Q: The target is ribulose-phosphate 3-epimerase from Pancrustacea: MWVEPMADAGANQYTFHIEASKDVPDLCRKIKEAGMKVGIGLKPGTDVSVVLPYGPLADMLLVMTVEPGFGGQKFMADMMSKVERLRAEFPLVNIEVDGGVSPANIDQCAKAGANMIVSGSAVVKSPQPAEVISQLKQAVQKVFPE

The starting minibinder is: SLTFTFDVDGVTITVEVDPDEDDDFIIKIPFLDDDGDEKTVIVKYRNLGDGDFTLTFSFYNSNGNLVSIIEYDTARERVRIFYR

Co-folded model of the target and the binder:
């Protein structure tokens, strides 16, 4: 059986939260020298302006849509303004959202410009997780056809 | 067992995995869309034991370019969806 090599934008990626880094350019350089892609995340309480200077160094920008630490936290729709700002500033960068994402809110995430979606509890708590995964894919597919 | 169904440009792709029975696999599923253009899904399944697994679907357009990825990891209790 022959399988095409997988091109996975996130397979060789190191993601760190900007709030925990003391020297963002130095960390990005070390990640790239190790042959990995750079992901930079920001927590809900961090203004998007903090990450803007470092966007040119990132292959992916992560917007958390829940406060870290508690499972089952509710999706924070007001984080979509950060996604919109990042997409406006960086048309080609990968933008990921993580936290409380479900079929009920994924449309706004995709419309705001997030082309990468993480969902946990909506899938785990469903009696039909494969159907939820299909719903999530279809919703993103409508915004990003092809 | 779990059955995944995706609608890709009017064609239904169905993949079934059984964590109790299936060993690891990688398969390539070529198909023709409604316009007659050939597209491909590559499915990678890894059985982690104890009912846990990872399952990756990679969707390629007719030019051979990666369009989207779904990563389902039961041990981490998450799904990650990427579109390019």

A: Every structure and binding outcome here is a computational prediction, not a measurement.

Q: The first round changes the binder by Phe6Leu and Asn61Asp. Which binds more tightly, this variant or the starting design?

A: The starting design, by a wide predicted margin, so it remains the incumbent. Binder Phe6 rests against target Ser134 and Lys137, while loop residue Asn61 grazes target Glu146. Leucine may cover less surface and aspartate may repel the glutamate, but the variant cannot be placed reliably.

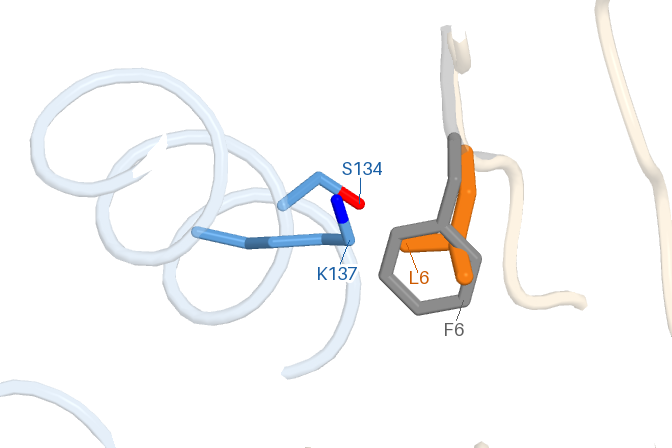
Phe6Leu is overlaid on the earlier pose near Ser134 and Lys137, with the old side chain gray, the new one orange and target residues blue. In every panel, a dashed line is a polar contact in that particular model; a bond that most other predictions lack is treated as absent in the text.

Q: What happens to binding with Tyr60His and Phe82Trp?

A: Predicted binding improves greatly, and both changes are kept. Like phenylalanine, binder Trp82 lies against target Met116, but it also hydrogen-bonds to target Asn94. Position 60 makes no consistent contact either way, so tryptophan's ring NH is a plausible, though unisolated, cause.

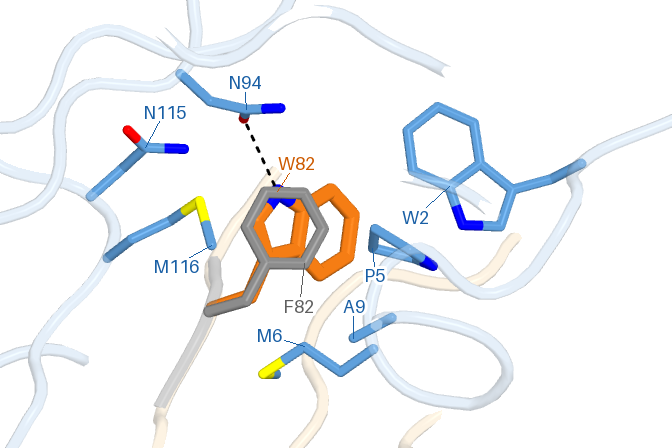
Phe82Trp is shown with target residues including Asn94, Asn115 and Met116.

Q: Does Asp7Ser weaken or strengthen the grip?

A: It weakens the predicted grip sharply and is dropped. Binder Asp7 hydrogen-bonds to target Gln141 through its backbone, which serine could also do. The variant has no dependable placement, and the contacts don't explain why.

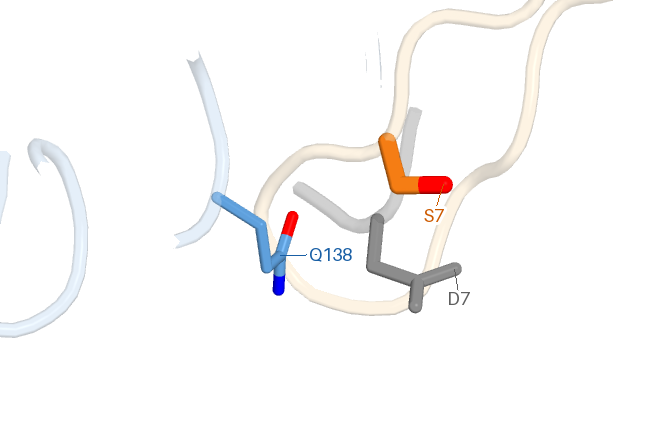
Asp7Ser is overlaid on the earlier pose beside target Gln138.

Q: How would you characterise Thr3Met with Val79Met?

A: Severely impaired binding is predicted, so the incumbent stays. Binder Thr3 only brushes target Ala130, whereas Val79 pairs backbones with target Ser119 and nestles against Val123 and Ile133. Methionine may be too long there, though the variant's position is uncertain.

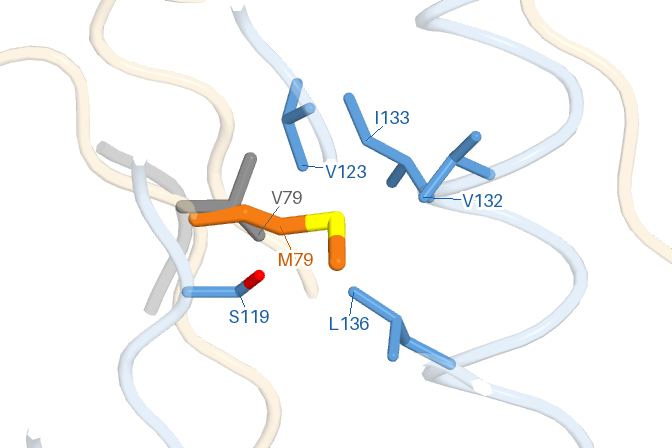
Val79Met is overlaid on the earlier pose near target Ser119, Val123 and Ile133.

Q: Is Asp7Pro bad news for binding?

A: Yes, very bad in the prediction, and it is discarded. Proline touches target Gln138, but the backbone bond to Gln141 disappears, as does binder Phe4's contact with target Ile133. Rigid and lacking a backbone NH, proline probably distorts the binder's first strand.

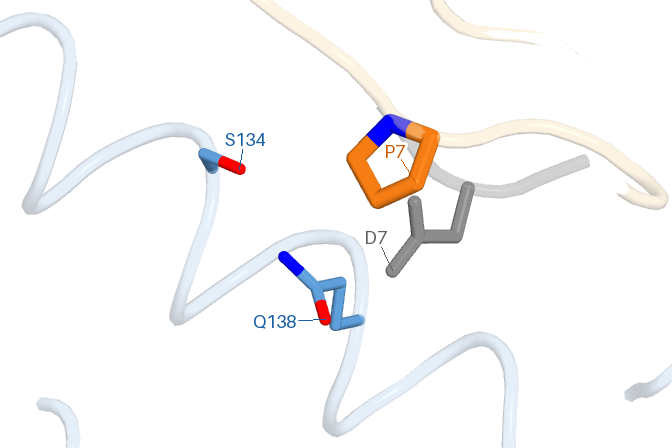
Asp7Pro is shown with target Ser134 and Gln138.

Q: Would a variant with Phe59Leu and Leu66Gln lose grip?

A: Yes, its modelled grip loosens greatly, and neither change is kept. Binder Phe59 leans on target Lys137, and loop residue Leu66 on target Trp2. Both changes reduce nonpolar surface, a possible reason why no convincing complex emerges.

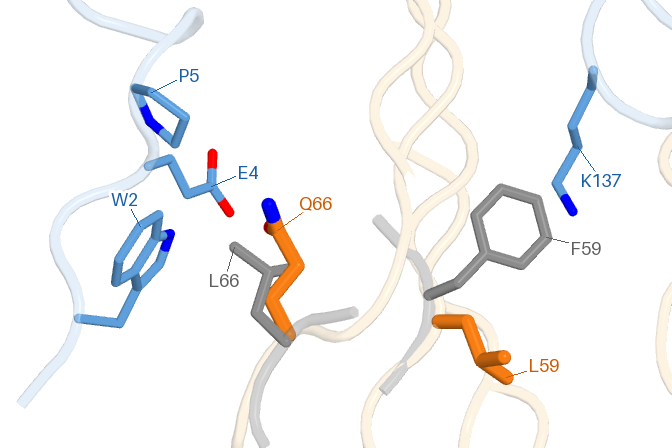
Phe59Leu and Leu66Gln are overlaid on the earlier pose near target Trp2 and Lys137.

Q: Which binds more tightly, the Lys39Arg variant or the incumbent?

A: The variant is predicted to, and it becomes the incumbent. Binder Lys39 pairs with target Glu146 in the starting model but has no steady partner going into this round. Arg39 makes that salt bridge, perhaps because its longer side chain reaches the carboxylate more easily.

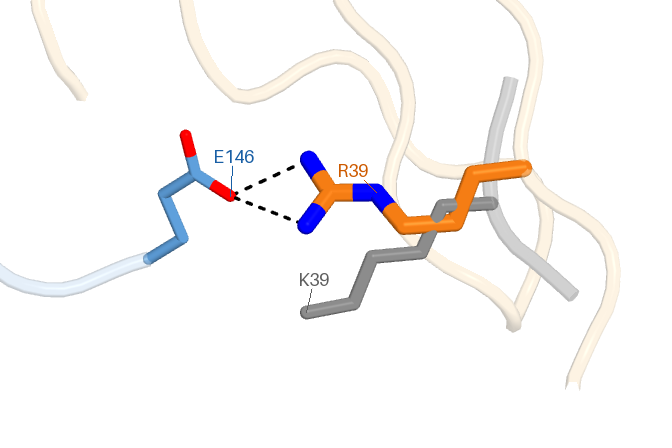
Lys39Arg is shown with target Glu146.

Q: What happens with Arg78Tyr and Arg80Glu?

A: Computed binding deteriorates badly, so both are dropped. Binder Tyr78 settles against target Val118, which Arg78 only skims. Glu80 retains its own Val118 contact but brings negative charge near target Glu96. Repulsion could contribute, but this round cannot separate the changes.

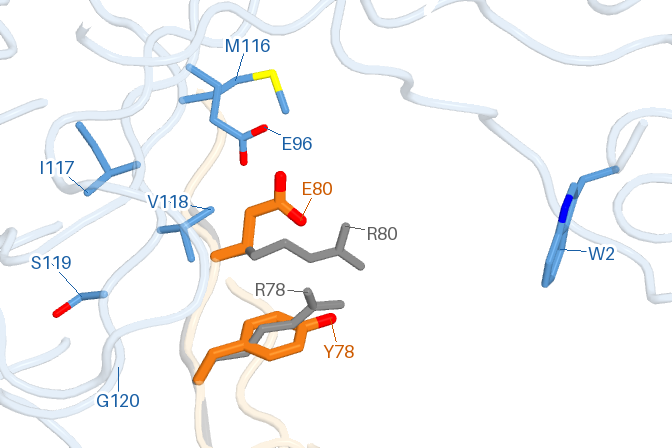
Arg78Tyr and Arg80Glu are shown near target Glu96, Val118 and Ser119.

Q: Do Arg39Lys and Glu77Met strengthen or weaken the grip?

A: They weaken the predicted grip greatly, leaving no trustworthy placement, and the incumbent stands. One change removes the arginine that bridges to target Glu146. The other replaces a glutamate lying against target Val124, and its share of the loss is unclear.

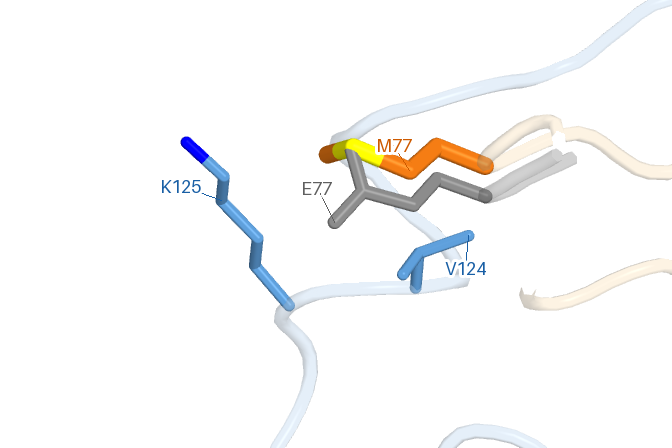
Glu77Met is shown with target Val124 and Lys125.

Q: What is the outcome of Val79Phe?

A: Heavily impaired binding is predicted, so valine stays. The backbone bond to target Ser119 survives, and the ring touches target Ser119 and Leu136 as well as Val123 and Ile133. Contacts appear elsewhere too, but binder Ile81 trades target Leu136 for Ile117. The ring may crowd its neighbour; added contacts need not mean better fit.

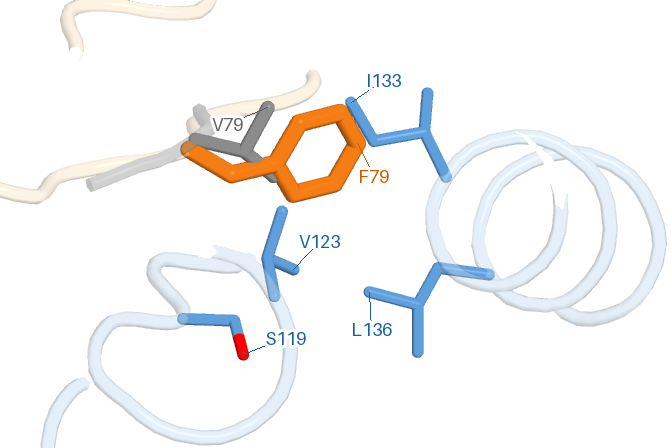
Val79Phe is shown with target Ser119, Val123, Ile133 and Leu136.

Q: Are Phe4Tyr and Arg78Met bad news?

A: Yes, predicted binding falls steeply, and both are discarded. Binder Phe4 covers target Ala130 and Ile133, a nonpolar patch that may not welcome a hydroxyl. Arg78 only skims target Val118 through Gly120. Without a reliable model of the variant, either change could be responsible.

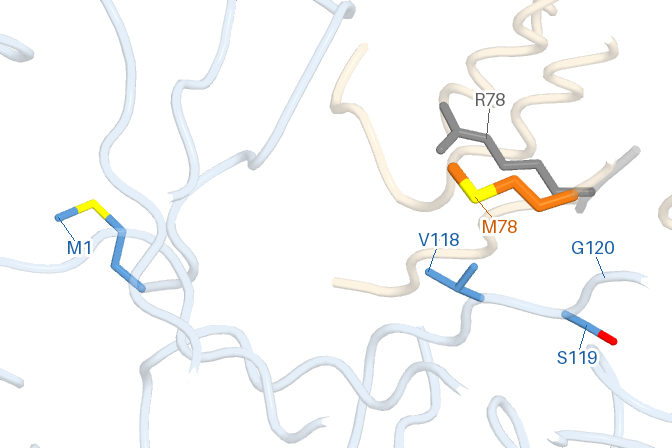
Arg78Met is shown with target Met1, Val118, Ser119 and Gly120.

Q: Would the binder lose grip with Tyr72Leu and Arg80Ile?

A: Yes, a large loss is expected, so the incumbent holds. Binder Leu72 keeps tyrosine's contact with target Ile133 but misses Val123, and Ile80 hardly reaches target Val118, where arginine rests. Binder Phe4 also loses Ile133. The shorter side chains seem to leave the interface underfilled.

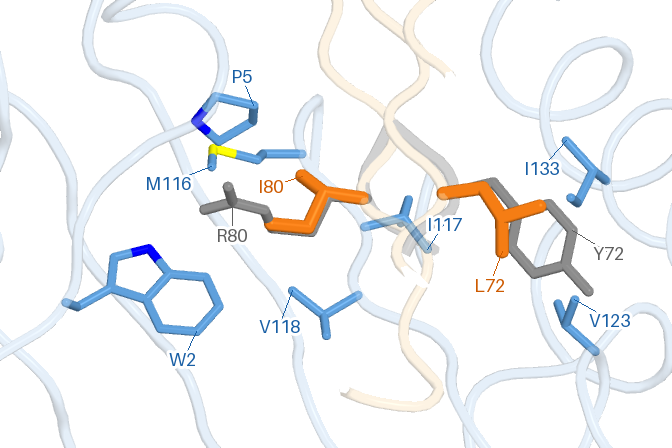
Tyr72Leu and Arg80Ile are shown near target Val118, Val123 and Ile133.

Q: Which binds more tightly, the incumbent or a variant with Arg80Glu and Tyr83Phe?

A: Neither; they look about equivalent in the prediction, and the incumbent stays. Binder Glu80 again sits near target Glu96. Phe83 keeps the backbone bonds to target Asn115, loses tyrosine's hydrogen bonds to Lys137 and Gln141, and touches Glu146. Either phenylalanine offsets a cost of Glu80, or Arg78Tyr accounts for much of the earlier loss.

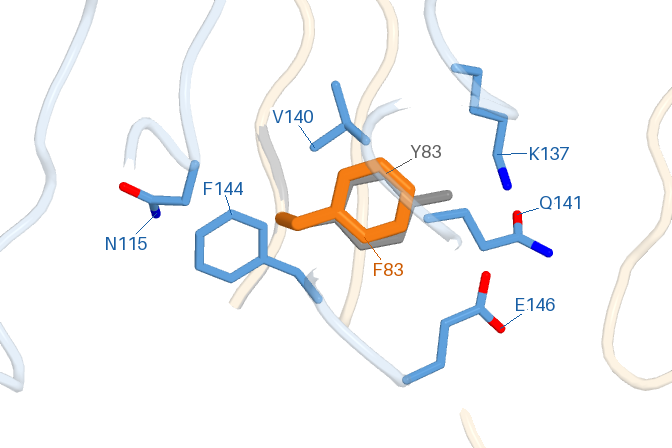
Tyr83Phe is shown near target Asn115, Lys137, Gln141 and Glu146.

Q: What happens with Thr40Val and Tyr83Gln?

A: Predicted binding improves, and both join the incumbent. Binder Gln83 keeps the bonds to target Asn115 and Lys137, and exchanges the hydrogen bond to Gln141 for bonds to Glu146 and the Phe144 backbone. Its flexible amide, both donor and acceptor, may suit this polar site. Position 40 has no lasting target contact, though valine could help by steadying its strand.

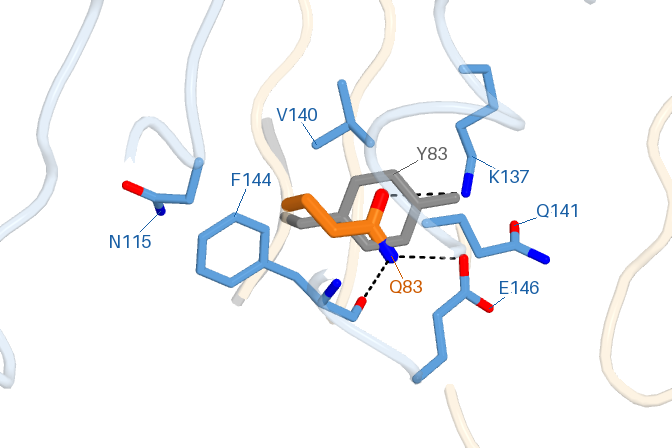
Tyr83Gln is shown near target Asn115, Lys137, Phe144 and Glu146.

Q: Do Arg39Asp and Phe59Arg weaken or strengthen the grip?

A: They weaken the computed grip drastically and are dropped. Aspartate replaces the salt-bridge partner of target Glu146, and arginine replaces the ring against target Lys137. Like charges may repel at both sites, although the variant's placement is unresolved.

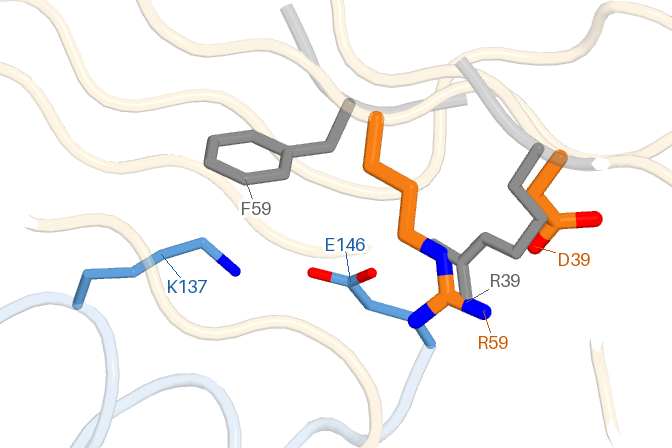
Arg39Asp and Phe59Arg are overlaid on the earlier pose near target Lys137 and Glu146.

Q: How would you characterise Phe6Gln with Arg80Asn?

A: Predicted binding is far poorer, with no settled arrangement, so neither is kept. In the incumbent, Phe6 lies against target Ser134 and Lys137, while Arg80 touches target Val118 and forms a salt bridge with Glu96. Smaller, neutral amides may be poor substitutes for that ring and charge.

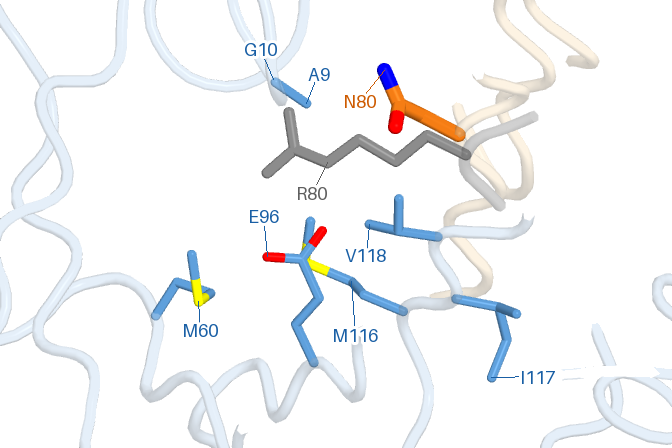
Arg80Asn is shown near target Glu96, Met116 and Val118.

Q: Which design is best overall?

A: The one carrying Lys39Arg, Thr40Val, Tyr60His, Phe82Trp and Tyr83Gln, which has a confidently modelled interface and is predicted to bind far better than the start: SLTFTFDVDGVTITVEVDPDEDDDFIIKIPFLDDDGDERVVIVKYRNLGDGDFTLTFSFHNSNGNLVSIIEYDTARERVRIWQR

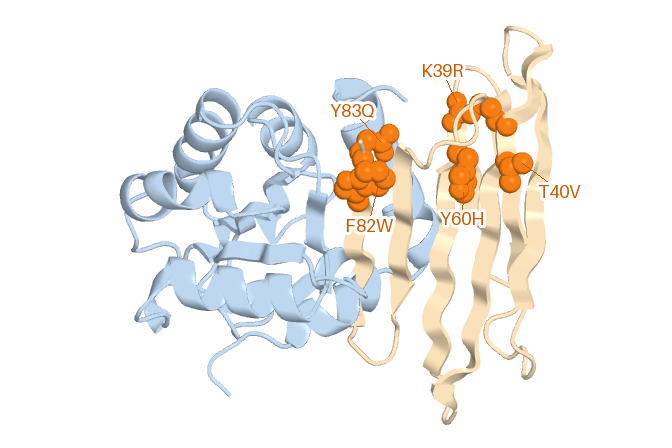
The final complex shows the target in pale blue and the binder in pale orange, with changed side chains as orange spheres.

Q: What does this target want from a binder?

A: The predictions favor a strand whose positions 79, 81 and 83 pair backbones with target Ser119, Ile117 and Asn115. Nearby, binder Phe4, Phe6, Phe59, Ile70, Tyr72 and Ile81 supply aromatic and aliphatic cover for the target's helical surface around Ile133 and Lys137. They also favor binder Arg39 opposite target Glu146, aspartate at 7, and compact valine at 79. Hydrogen-bonding Trp82 and Gln83 look useful, though each arrives with another change, while the need for Arg80's charge is less certain.

They disfavor bulk at 79 and serine or proline at 7. On the evidence of paired changes only, they also discourage replacing the rings at 4, 6, 59 and 72, or setting like charges against target Glu146 and Lys137.